# Design review: a nanobody against shikimate kinase from the PVC group

Every structure and every verdict below is a computer model's prediction; nothing here was measured in a laboratory. Residues are numbered sequentially along each chain.

Target, shikimate kinase: MSPCSLHIVTGGAGVGKSTFAKSLAVKHSAALLDSDTVTEPVVRAGLIGAGMSPEDRDSPDYKRLFRDAVYECLFQTAADNLSHVSVVIVGPFTRELTDPEWPQKLQTRFGIEPVIWYLTCDNEVRRQRIENRGNPRDQAKLIDWDQHVREAPVTKPAFQVNRIDTGS

Starting nanobody, the first current lead: QVQLVETGGGLVQAGGSLRLSCATSGFTGRIVFMGWYRQAPGKERELVASIVSDGLRAYADSVKGRFTISRDNAKNTISLEMNSLKPDDTAVYYCNIAARFLRGEDNWGQGTQVTVSS

Here is the predicted structure of the unmutated complex.
Amino acid sequence: MSPCSLHIVTGGAGVGKSTFAKSLAVKHSAALLDSDTVTEPVVRAGLIGAGMSPEDRDSPDYKRLFRDAVYECLFQTAADNLSHVSVVIVGPFTRELTDPEWPQKLQTRFGIEPVIWYLTCDNEVRRQRIENRGNPRDQAKLIDWDQHVREAPVTKPAFQVNRIDTGS
Amino acid sequence: QVQLVETGGGLVQAGGSLRLSCATSGFTGRIVFMGWYRQAPGKERELVASIVSDGLRAYADSVKGRFTISRDNAKNTISLEMNSLKPDDTAVYYCNIAARFLRGEDNWGQGTQVTVSS
């Protein structure tokens, strides 16, 4: 008998997180909690109410107001469900990946050791996937792709993860 | 009943090549995950390579550039071509699939042993 599991699928834009996570969710009979979809109607409404673009996902104001709240919504939903259904959470988690204590914080919160997947691929493959996806939230990255690549944070996680290449 | 039969393992010298094959049968519905896992003595089973429903191929960093996963839908087989093998690749290799209404986490074959000598 397989107990419920917690999976966190991470990586930069265009690495295939959502595609990989959807199949992983079927494999584990898990709920899929994607940071790009689950809270979107609330985030859009909040951005409009604040006089901001409903497509803003990159500004310092968006990150200060919404980033932590979005992740907290995913984590609270996971906590409510892990007793009876496995969960796959999807998000970049860029700040969290640099925290060597993050896996222990997750284990303390959920009472289980999470399986963390870190997805990467070549920058040109990433760019093509982002362009083909056509998501308005990605327009700033596509407009100045060279700058996006130069400004991308170092993506070496501070702890051991399941490193997955999707560029092939 | 789902059946997964892995073949193609064996003993090979470092730098050598092997091709694993997995015959799949006994399920209905579209496969949304196909993968190869490996388990070395004293270690947990780890994902090595996978194909998901959109055709996205995903590889563990440790095997990127050396291993290639492929499938043959007509024969219901998935394969793992392994090149430039290292002693660290020594493990029992298992294939696994998931489809709608098929829980992949509980359906494993007997596996095939790969041993890479130095």

## Round 1: leucine 56 to methionine, alanine 99 to glycine

Of the starting design and the variant carrying leucine 56 to methionine and alanine 99 to glycine, the better binder was predicted to be the variant, by a plain margin. It became the current lead. Leu56, in CDR2, had packed against the target's Thr19 and Thr166; Met56 kept both and added the target's Gly16 and Phe20. Methionine's long, flexible, greasy side chain probably suits this patch. Residue 99, in CDR3, had only marginal contact with the target's Val26 before and after, so its share is unclear.

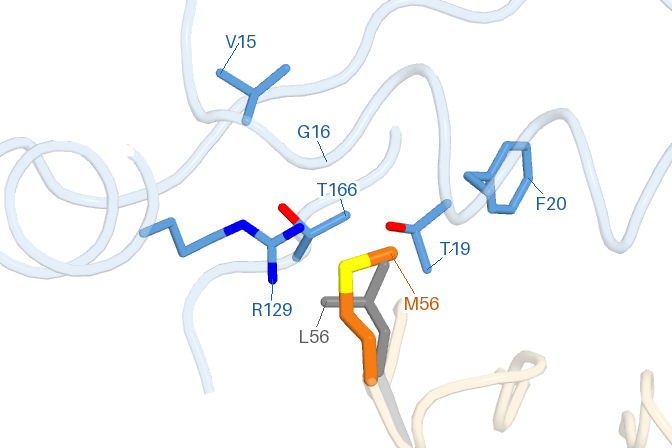
Close-up of leucine 56 to methionine (old side chain gray, new one orange, target blue), with target residues Val15, Gly16, Thr19, Phe20, Arg129 and Thr166. In every panel, a dashed line is a polar contact in that particular model; the text follows the consensus of the predictions, so the two can differ.

## Round 2: tyrosine 59 to proline, glycine 99 to serine

Introducing tyrosine 59 to proline and glycine 99 to serine gave a large predicted decline in binding, and the current lead stayed. Tyr59, at the end of CDR2, had paired backbone to backbone with the target's Asp165. The model could not place the variant reliably, so its contacts are unknown. Proline often disrupts backbone hydrogen bonding, a likely problem here, though serine 99 may have contributed.

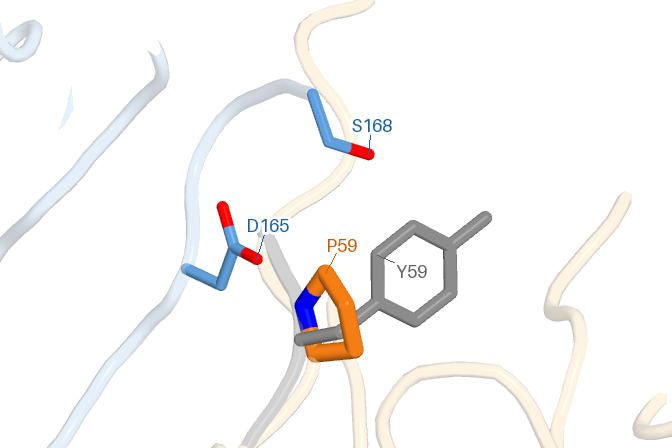
Close-up of tyrosine 59 to proline, with target residues Asp165 and Ser168.

## Round 3: phenylalanine 33 to tyrosine, arginine 103 to methionine

Phenylalanine 33 to tyrosine with arginine 103 to methionine: probably a much worse binder, by the model's reckoning. The variant was dropped. In the lead, Phe33 of CDR1 packed on the target's Ser23 and Lys27, while Arg103 of CDR3 only grazed the target's Met1 and Ser29. No trustworthy pose emerged for the pair. Tyrosine keeps the ring but adds a polar hydroxyl, which may fit less well; the two substitutions cannot be separated.

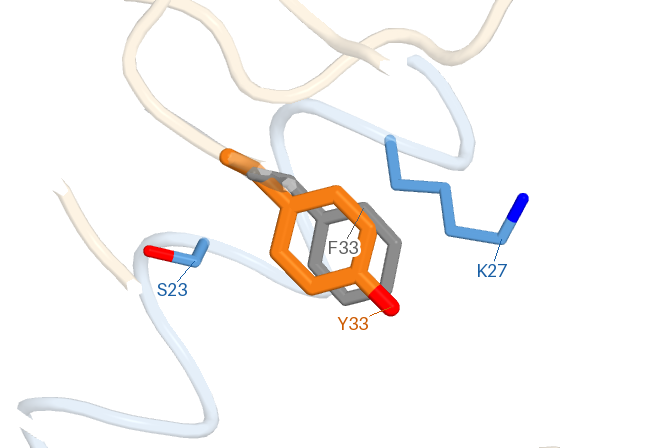
Close-up of phenylalanine 33 to tyrosine, the variant laid onto the earlier design's pose, with target residues Ser23 and Lys27.

## Round 4: methionine 56 to asparagine, alanine 98 to tryptophan

Between the current lead and the variant with methionine 56 to asparagine and alanine 98 to tryptophan, the lead was predicted to be the better binder by far, and it was kept. The nanobody settled in a different pose. Asn56 had no lasting contact with the target, whereas Met56 had packed on four residues. Ala98, in CDR3, had sat against the target's Lys27; Trp98 instead packed on the target's Arg44, Ile48 and Pro54. Tryptophan's bulk possibly could not be accommodated at the original site.

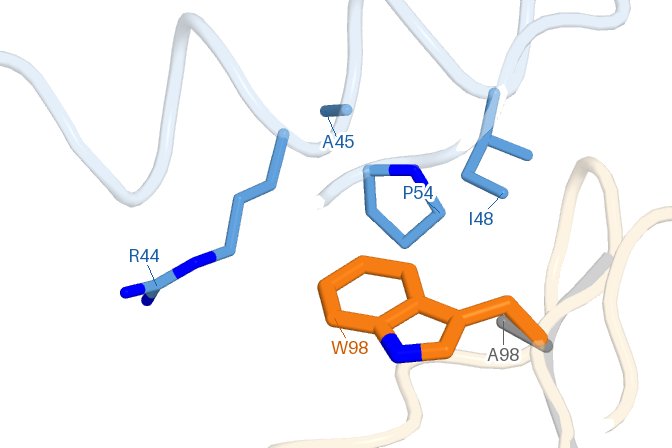
Close-up of alanine 98 to tryptophan, the old binder laid onto the new pose, with target residues Arg44, Ala45, Ile48 and Pro54.

## Round 5: valine 52 to leucine, glutamate 105 to lysine

Put in valine 52 to leucine and glutamate 105 to lysine, and what resulted was a plain decline in predicted binding. The lead was retained. Val52, in CDR2, had packed on the target's Thr19, Phe20 and Ser23; Leu52 lost Ser23. In CDR3, Glu105 had formed a salt bridge with the target's Lys27 and packed on its His28, but Lys105 made only faint contact with either. Setting lysine against lysine probably hurt. A new hydrogen bond from the binder's Asp54 to the target's Thr19 did not make up the difference.

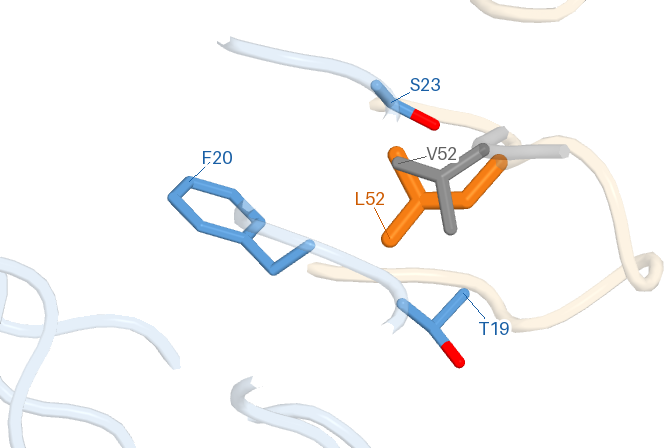
Close-up of valine 52 to leucine, with target residues Thr19, Phe20 and Ser23.

## Round 6: aspartate 54 to alanine, tyrosine 59 to tryptophan

Aspartate 54 to alanine with tyrosine 59 to tryptophan: probably a worse binder, the prediction said, and the lead was unchanged. Asp54, in CDR2, had packed on the target's Thr19, and Ala54 held no steady contact. Trp59 preserved the backbone pairing with the target's Asp165, while the binder's Met56 lost its packing on the target's Gly16. The smaller alanine probably left a gap, but the effect of tryptophan 59 was not isolated.

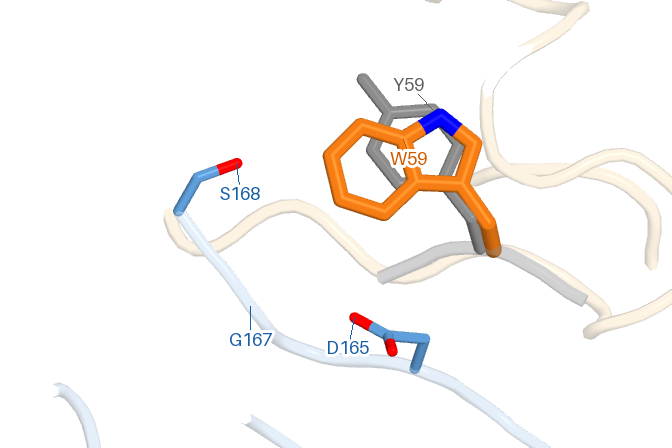
Close-up of tyrosine 59 to tryptophan, with target residues Asp165, Gly167 and Ser168.

## Round 7: arginine 57 to asparagine, glycine 99 to lysine

Of the current lead and the variant with arginine 57 to asparagine and glycine 99 to lysine, the lead was predicted to be much the better binder, so it stayed. Arg57, in CDR2, had touched the target's Asp165 and Thr166 only lightly, and Gly99 had barely met Val26. The modelled complex was too uncertain to read, and such slight contacts do not explain so large a loss.

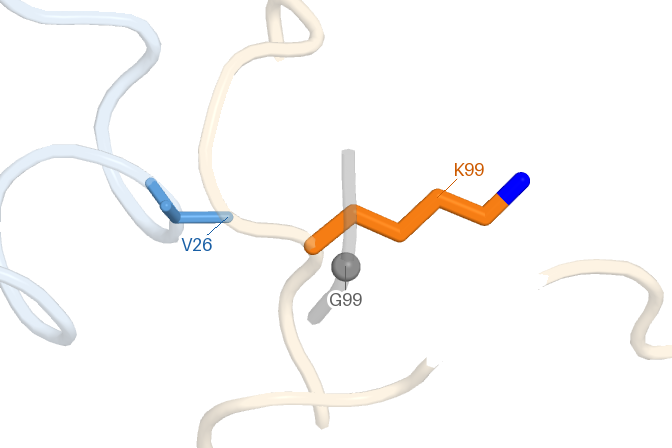
Close-up of glycine 99 to lysine, the variant laid onto the earlier design's pose, with target residue Val26.

## Round 8: alanine 98 to glutamine, arginine 103 to threonine

With alanine 98 to glutamine and arginine 103 to threonine introduced, the model expected a large decline in binding. The lead carried on. Ala98 had packed on the target's Lys27, and Arg103 had lain at the edge near Met1 and Ser29. The variant had no dependable placement. A longer, polar side chain at 98 may be poorly tolerated, but this pairing alone cannot show which CDR3 substitution did the harm.

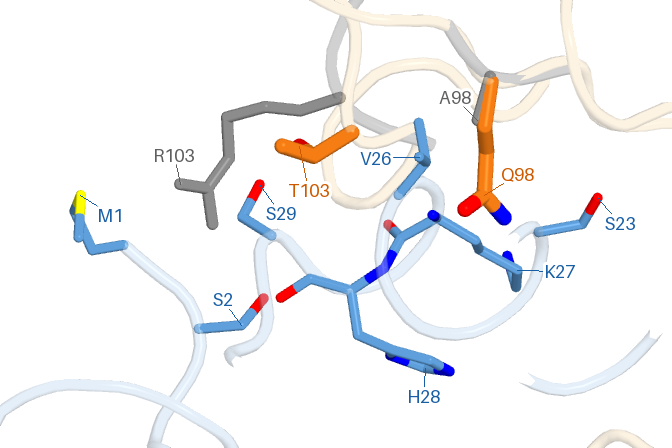
Close-up of alanine 98 to glutamine and arginine 103 to threonine, the variant laid onto the earlier design's pose, with target residues Met1, Ser2, Ser23, Val26, Lys27, His28 and Ser29.

## Round 9: phenylalanine 33 to glutamine, arginine 57 to threonine

Phenylalanine 33 to glutamine with arginine 57 to threonine: probably a far worse binder, as predicted, and not carried forward. Phe33's packing on the target's Ser23 and Lys27 could not be traced in the variant, whose position was unresolved. Glutamine has no aromatic ring to replace the one removed, a plausible cause, though arginine 57 changed too.

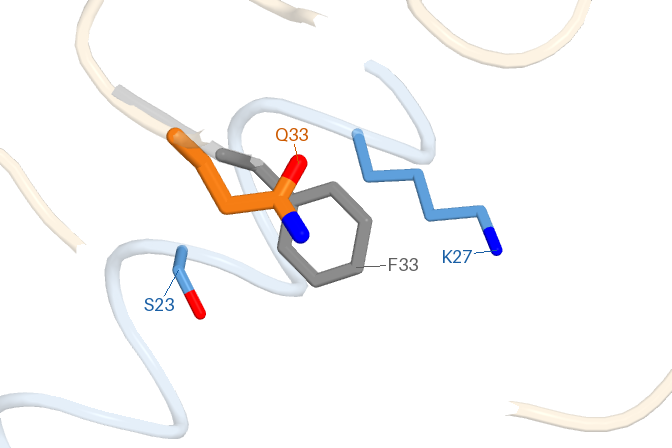
Close-up of phenylalanine 33 to glutamine, with target residues Ser23 and Lys27.

## Round 10: phenylalanine 33 to tryptophan, methionine 56 to tryptophan

Asked to choose between the current lead and the variant with tryptophan in place of both phenylalanine 33 and methionine 56, the model favored neither; predicted binding was about the same, and the lead stayed. Trp33 kept the packing on the target's Ser23 and Lys27, as one large aromatic replacing another might. Trp56 kept Thr19 and Thr166 but lost Gly16 and Phe20. The binder's Val32 and Ser53 lost backbone hydrogen bonds to the target's Ser23, and Val52 lost Phe20, while Arg103 gained packing on Ser29.

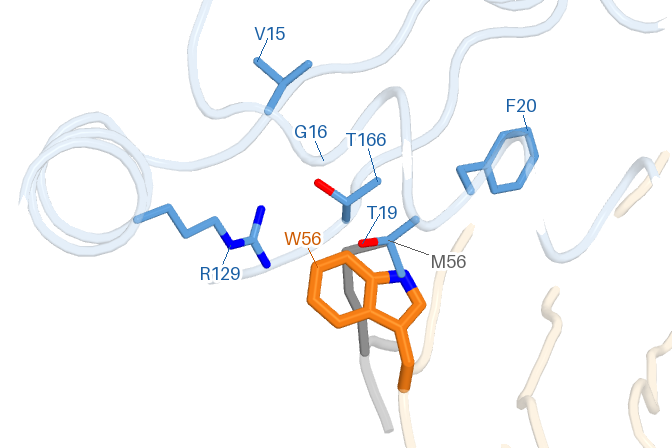
Close-up of methionine 56 to tryptophan, with target residues Val15, Gly16, Thr19, Phe20, Arg129 and Thr166.

## Round 11: arginine 103 to threonine, glutamate 105 to aspartate

Introducing arginine 103 to threonine and glutamate 105 to aspartate produced a plain improvement in predicted binding, and this variant became the current lead. Where Arg103 had barely reached the target, the Thr103 side chain hydrogen-bonded to the backbone of the target's Lys27. Asp105 kept the salt bridge with Lys27 and the packing on His28, adding a hydrogen bond to His28. The binder's Gly104 also gained backbone pairing with Lys27. Small polar and acidic side chains seem to suit this stretch, but the two were not tested apart.

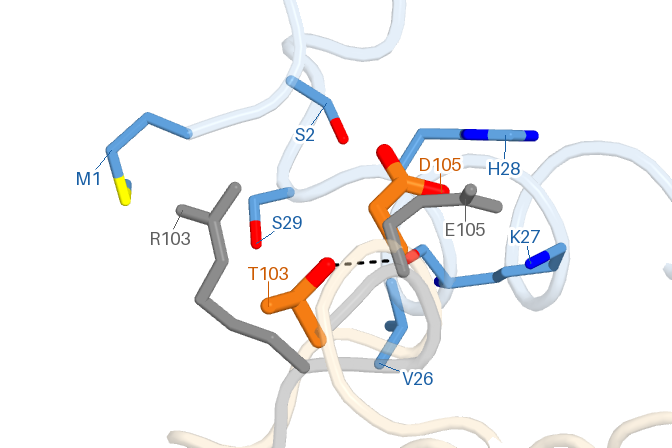
Close-up of arginine 103 to threonine and glutamate 105 to aspartate, with target residues Met1, Ser2, Val26, Lys27, His28 and Ser29.

## Round 12: methionine 56 to leucine, aspartate 105 to glutamate

Methionine 56 to leucine with aspartate 105 to glutamate: probably a worse binder, by prediction, so the lead held. In the new lead, Met56 packed on the target's Gly16, Thr19, Phe20, Arg129 and Thr166; Leu56 kept only Thr19 and Thr166. Glu105 retained its contacts with His28 but lost the salt bridge with Lys27. Leucine's shorter reach probably explains part of the decline.

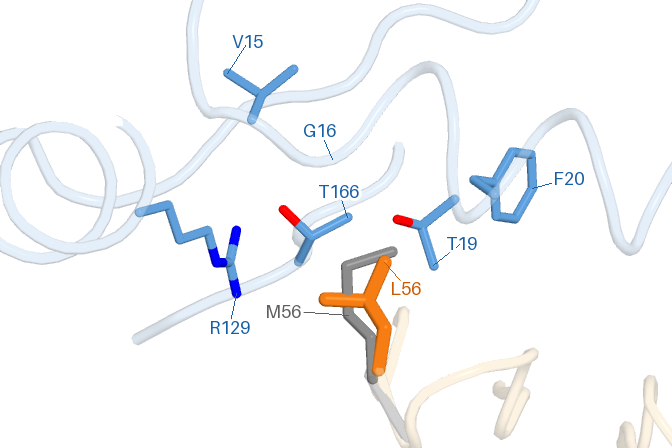
Close-up of methionine 56 to leucine, with target residues Val15, Gly16, Thr19, Phe20, Arg129 and Thr166.

## Round 13: alanine 58 to tyrosine, aspartate 105 to serine

Set against the variant with alanine 58 to tyrosine and aspartate 105 to serine, the current lead was predicted to be the better binder by a wide margin, and it remained. Ala58, in CDR2, had packed on the target's Phe20, and Asp105 had bridged to Lys27. The variant's pose was not reliable. Serine has no charge to pair with lysine, and tyrosine is far bulkier than alanine; either could be to blame.

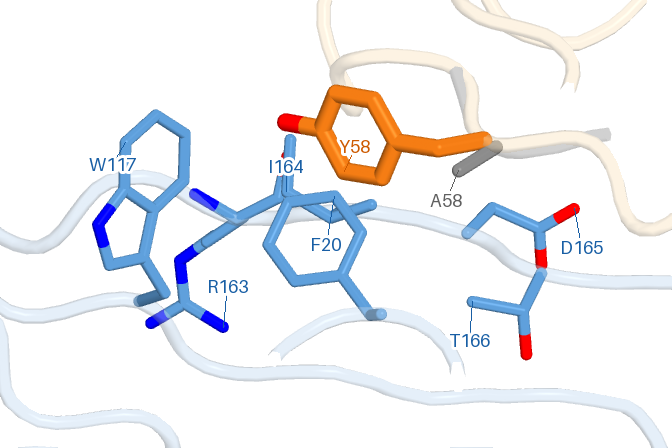
Close-up of alanine 58 to tyrosine, the variant laid onto the earlier design's pose, with target residues Phe20, Trp117, Arg163, Ile164, Asp165 and Thr166.

## Round 14: phenylalanine 33 to aspartate, arginine 57 to asparagine

Make phenylalanine 33 an aspartate and arginine 57 an asparagine, and the model foresaw a large decline in binding. The lead was kept. Phe33 had packed on the target's Ser23 and Lys27; the variant could not be docked with confidence. Aspartate's charge might have been expected to attract Lys27, yet it offers no aromatic surface, which probably matters more here. Arginine 57 remains a second suspect.

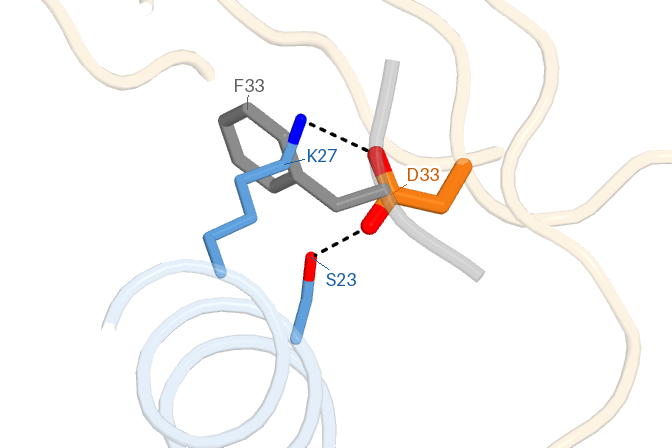
Close-up of phenylalanine 33 to aspartate, with target residues Ser23 and Lys27.

## Round 15: aspartate 105 to tryptophan, aspartate 106 to glutamate

Aspartate 105 to tryptophan with aspartate 106 to glutamate: probably a much worse binder, on the model's estimate, and set aside. Asp105 had held the target's Lys27 and His28, while its neighbor Asp106 had only brushed Met1 and Ser2. The model gave no firm position for the variant. Tryptophan removes the negative charge facing Lys27, a likely cost.

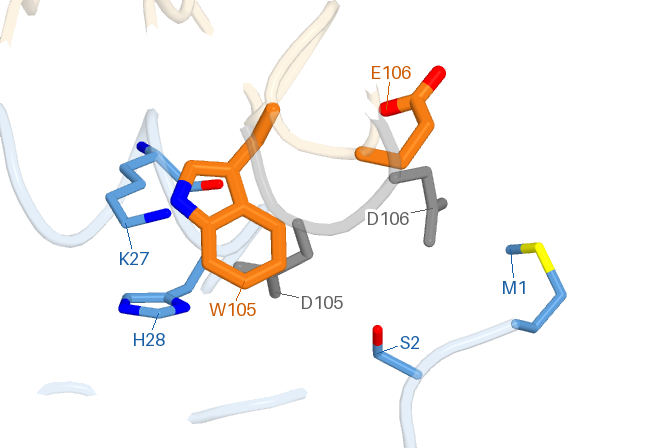
Close-up of aspartate 105 to tryptophan and aspartate 106 to glutamate, the variant laid onto the earlier design's pose, with target residues Met1, Ser2, Lys27 and His28.

## Round 16: methionine 56 to histidine, threonine 103 to glutamate

The current lead, compared with the variant bearing methionine 56 to histidine and threonine 103 to glutamate, was predicted to be the far better binder and stayed in place. Met56 had its broad packing, and Thr103 its hydrogen bond to the backbone of the target's Lys27; neither could be confirmed in the poorly defined variant. Histidine is more polar than methionine, perhaps a poor match for this patch, but the glutamate may equally have been responsible.

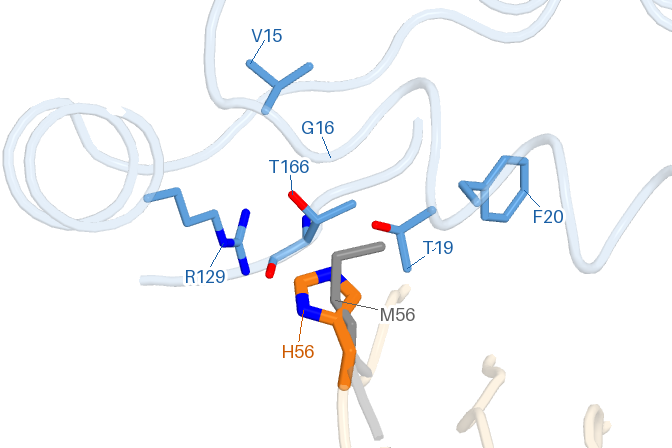
Close-up of methionine 56 to histidine, the variant laid onto the earlier design's pose, with target residues Val15, Gly16, Thr19, Phe20, Arg129 and Thr166.

## Round 17: serine 53 to asparagine, aspartate 106 to isoleucine

Introducing serine 53 to asparagine and aspartate 106 to isoleucine brought a large decline in predicted binding, and the lead was not replaced. Ser53, in CDR2, had made a backbone hydrogen bond to the target's Ser23; Asp106 had touched Met1 and Ser2 only weakly. With no settled pose for the variant, the contacts do not say which substitution mattered.

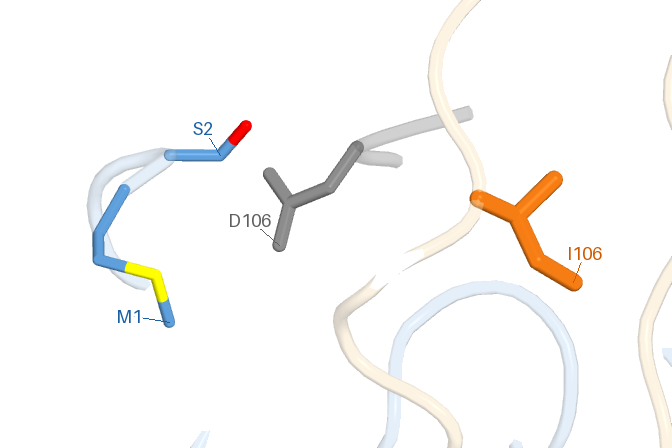
Close-up of aspartate 106 to isoleucine, the variant laid onto the earlier design's pose, with target residues Met1 and Ser2.

## The final design

The overall best was the lead from round 11, carrying Met56, Gly99, Thr103 and Asp105. It was predicted to bind far better than the starting design, with a confidently modelled interface.

Final nanobody: QVQLVETGGGLVQAGGSLRLSCATSGFTGRIVFMGWYRQAPGKERELVASIVSDGMRAYADSVKGRFTISRDNAKNTISLEMNSLKPDDTAVYYCNIAGRFLTGDDNWGQGTQVTVSS

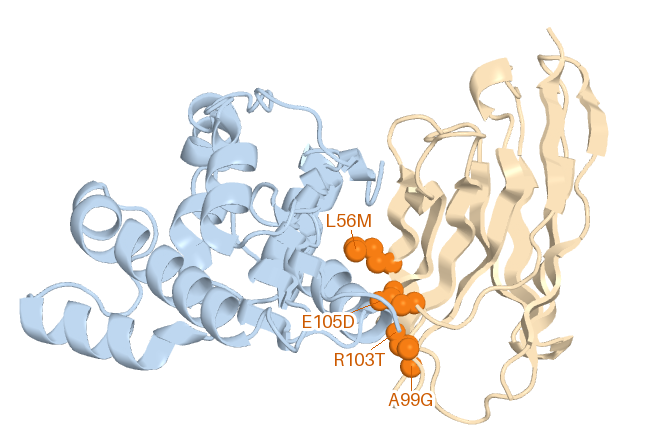
The whole final complex, target pale blue and binder pale orange, with the side chains that differ from the start as orange spheres.

## What this target wants from a binder

The predictions favor a binder that grips the target's helix around Thr19 to His28 and pairs with the strand at Arg163 to Asp165. In CDR2, position 56 favors a long, flexible, nonpolar side chain: methionine made the widest contacts, leucine fewer, and the variants with asparagine or histidine fared badly. Tryptophan there was tolerated alongside tryptophan 33. Small Ala58 and Val52 pack well on Phe20, and Tyr59 should keep its backbone pairing with Asp165, so proline is best avoided.

In CDR1, position 33 favors a large aromatic: phenylalanine or tryptophan, while the variants with tyrosine, glutamine or aspartate all did much worse. In CDR3, position 105 favors a negative charge facing Lys27 and His28, with aspartate looking better than glutamate; lysine, serine and tryptophan all came with losses. Threonine at 103 looks useful beside Asp105, and a small residue at 98 seems safest.

Arg57, Ser53 and Asp106 are best left alone, although their contacts do not show why. Nearly every one of these lessons comes from paired substitutions, so testing them singly would be the most informative next step.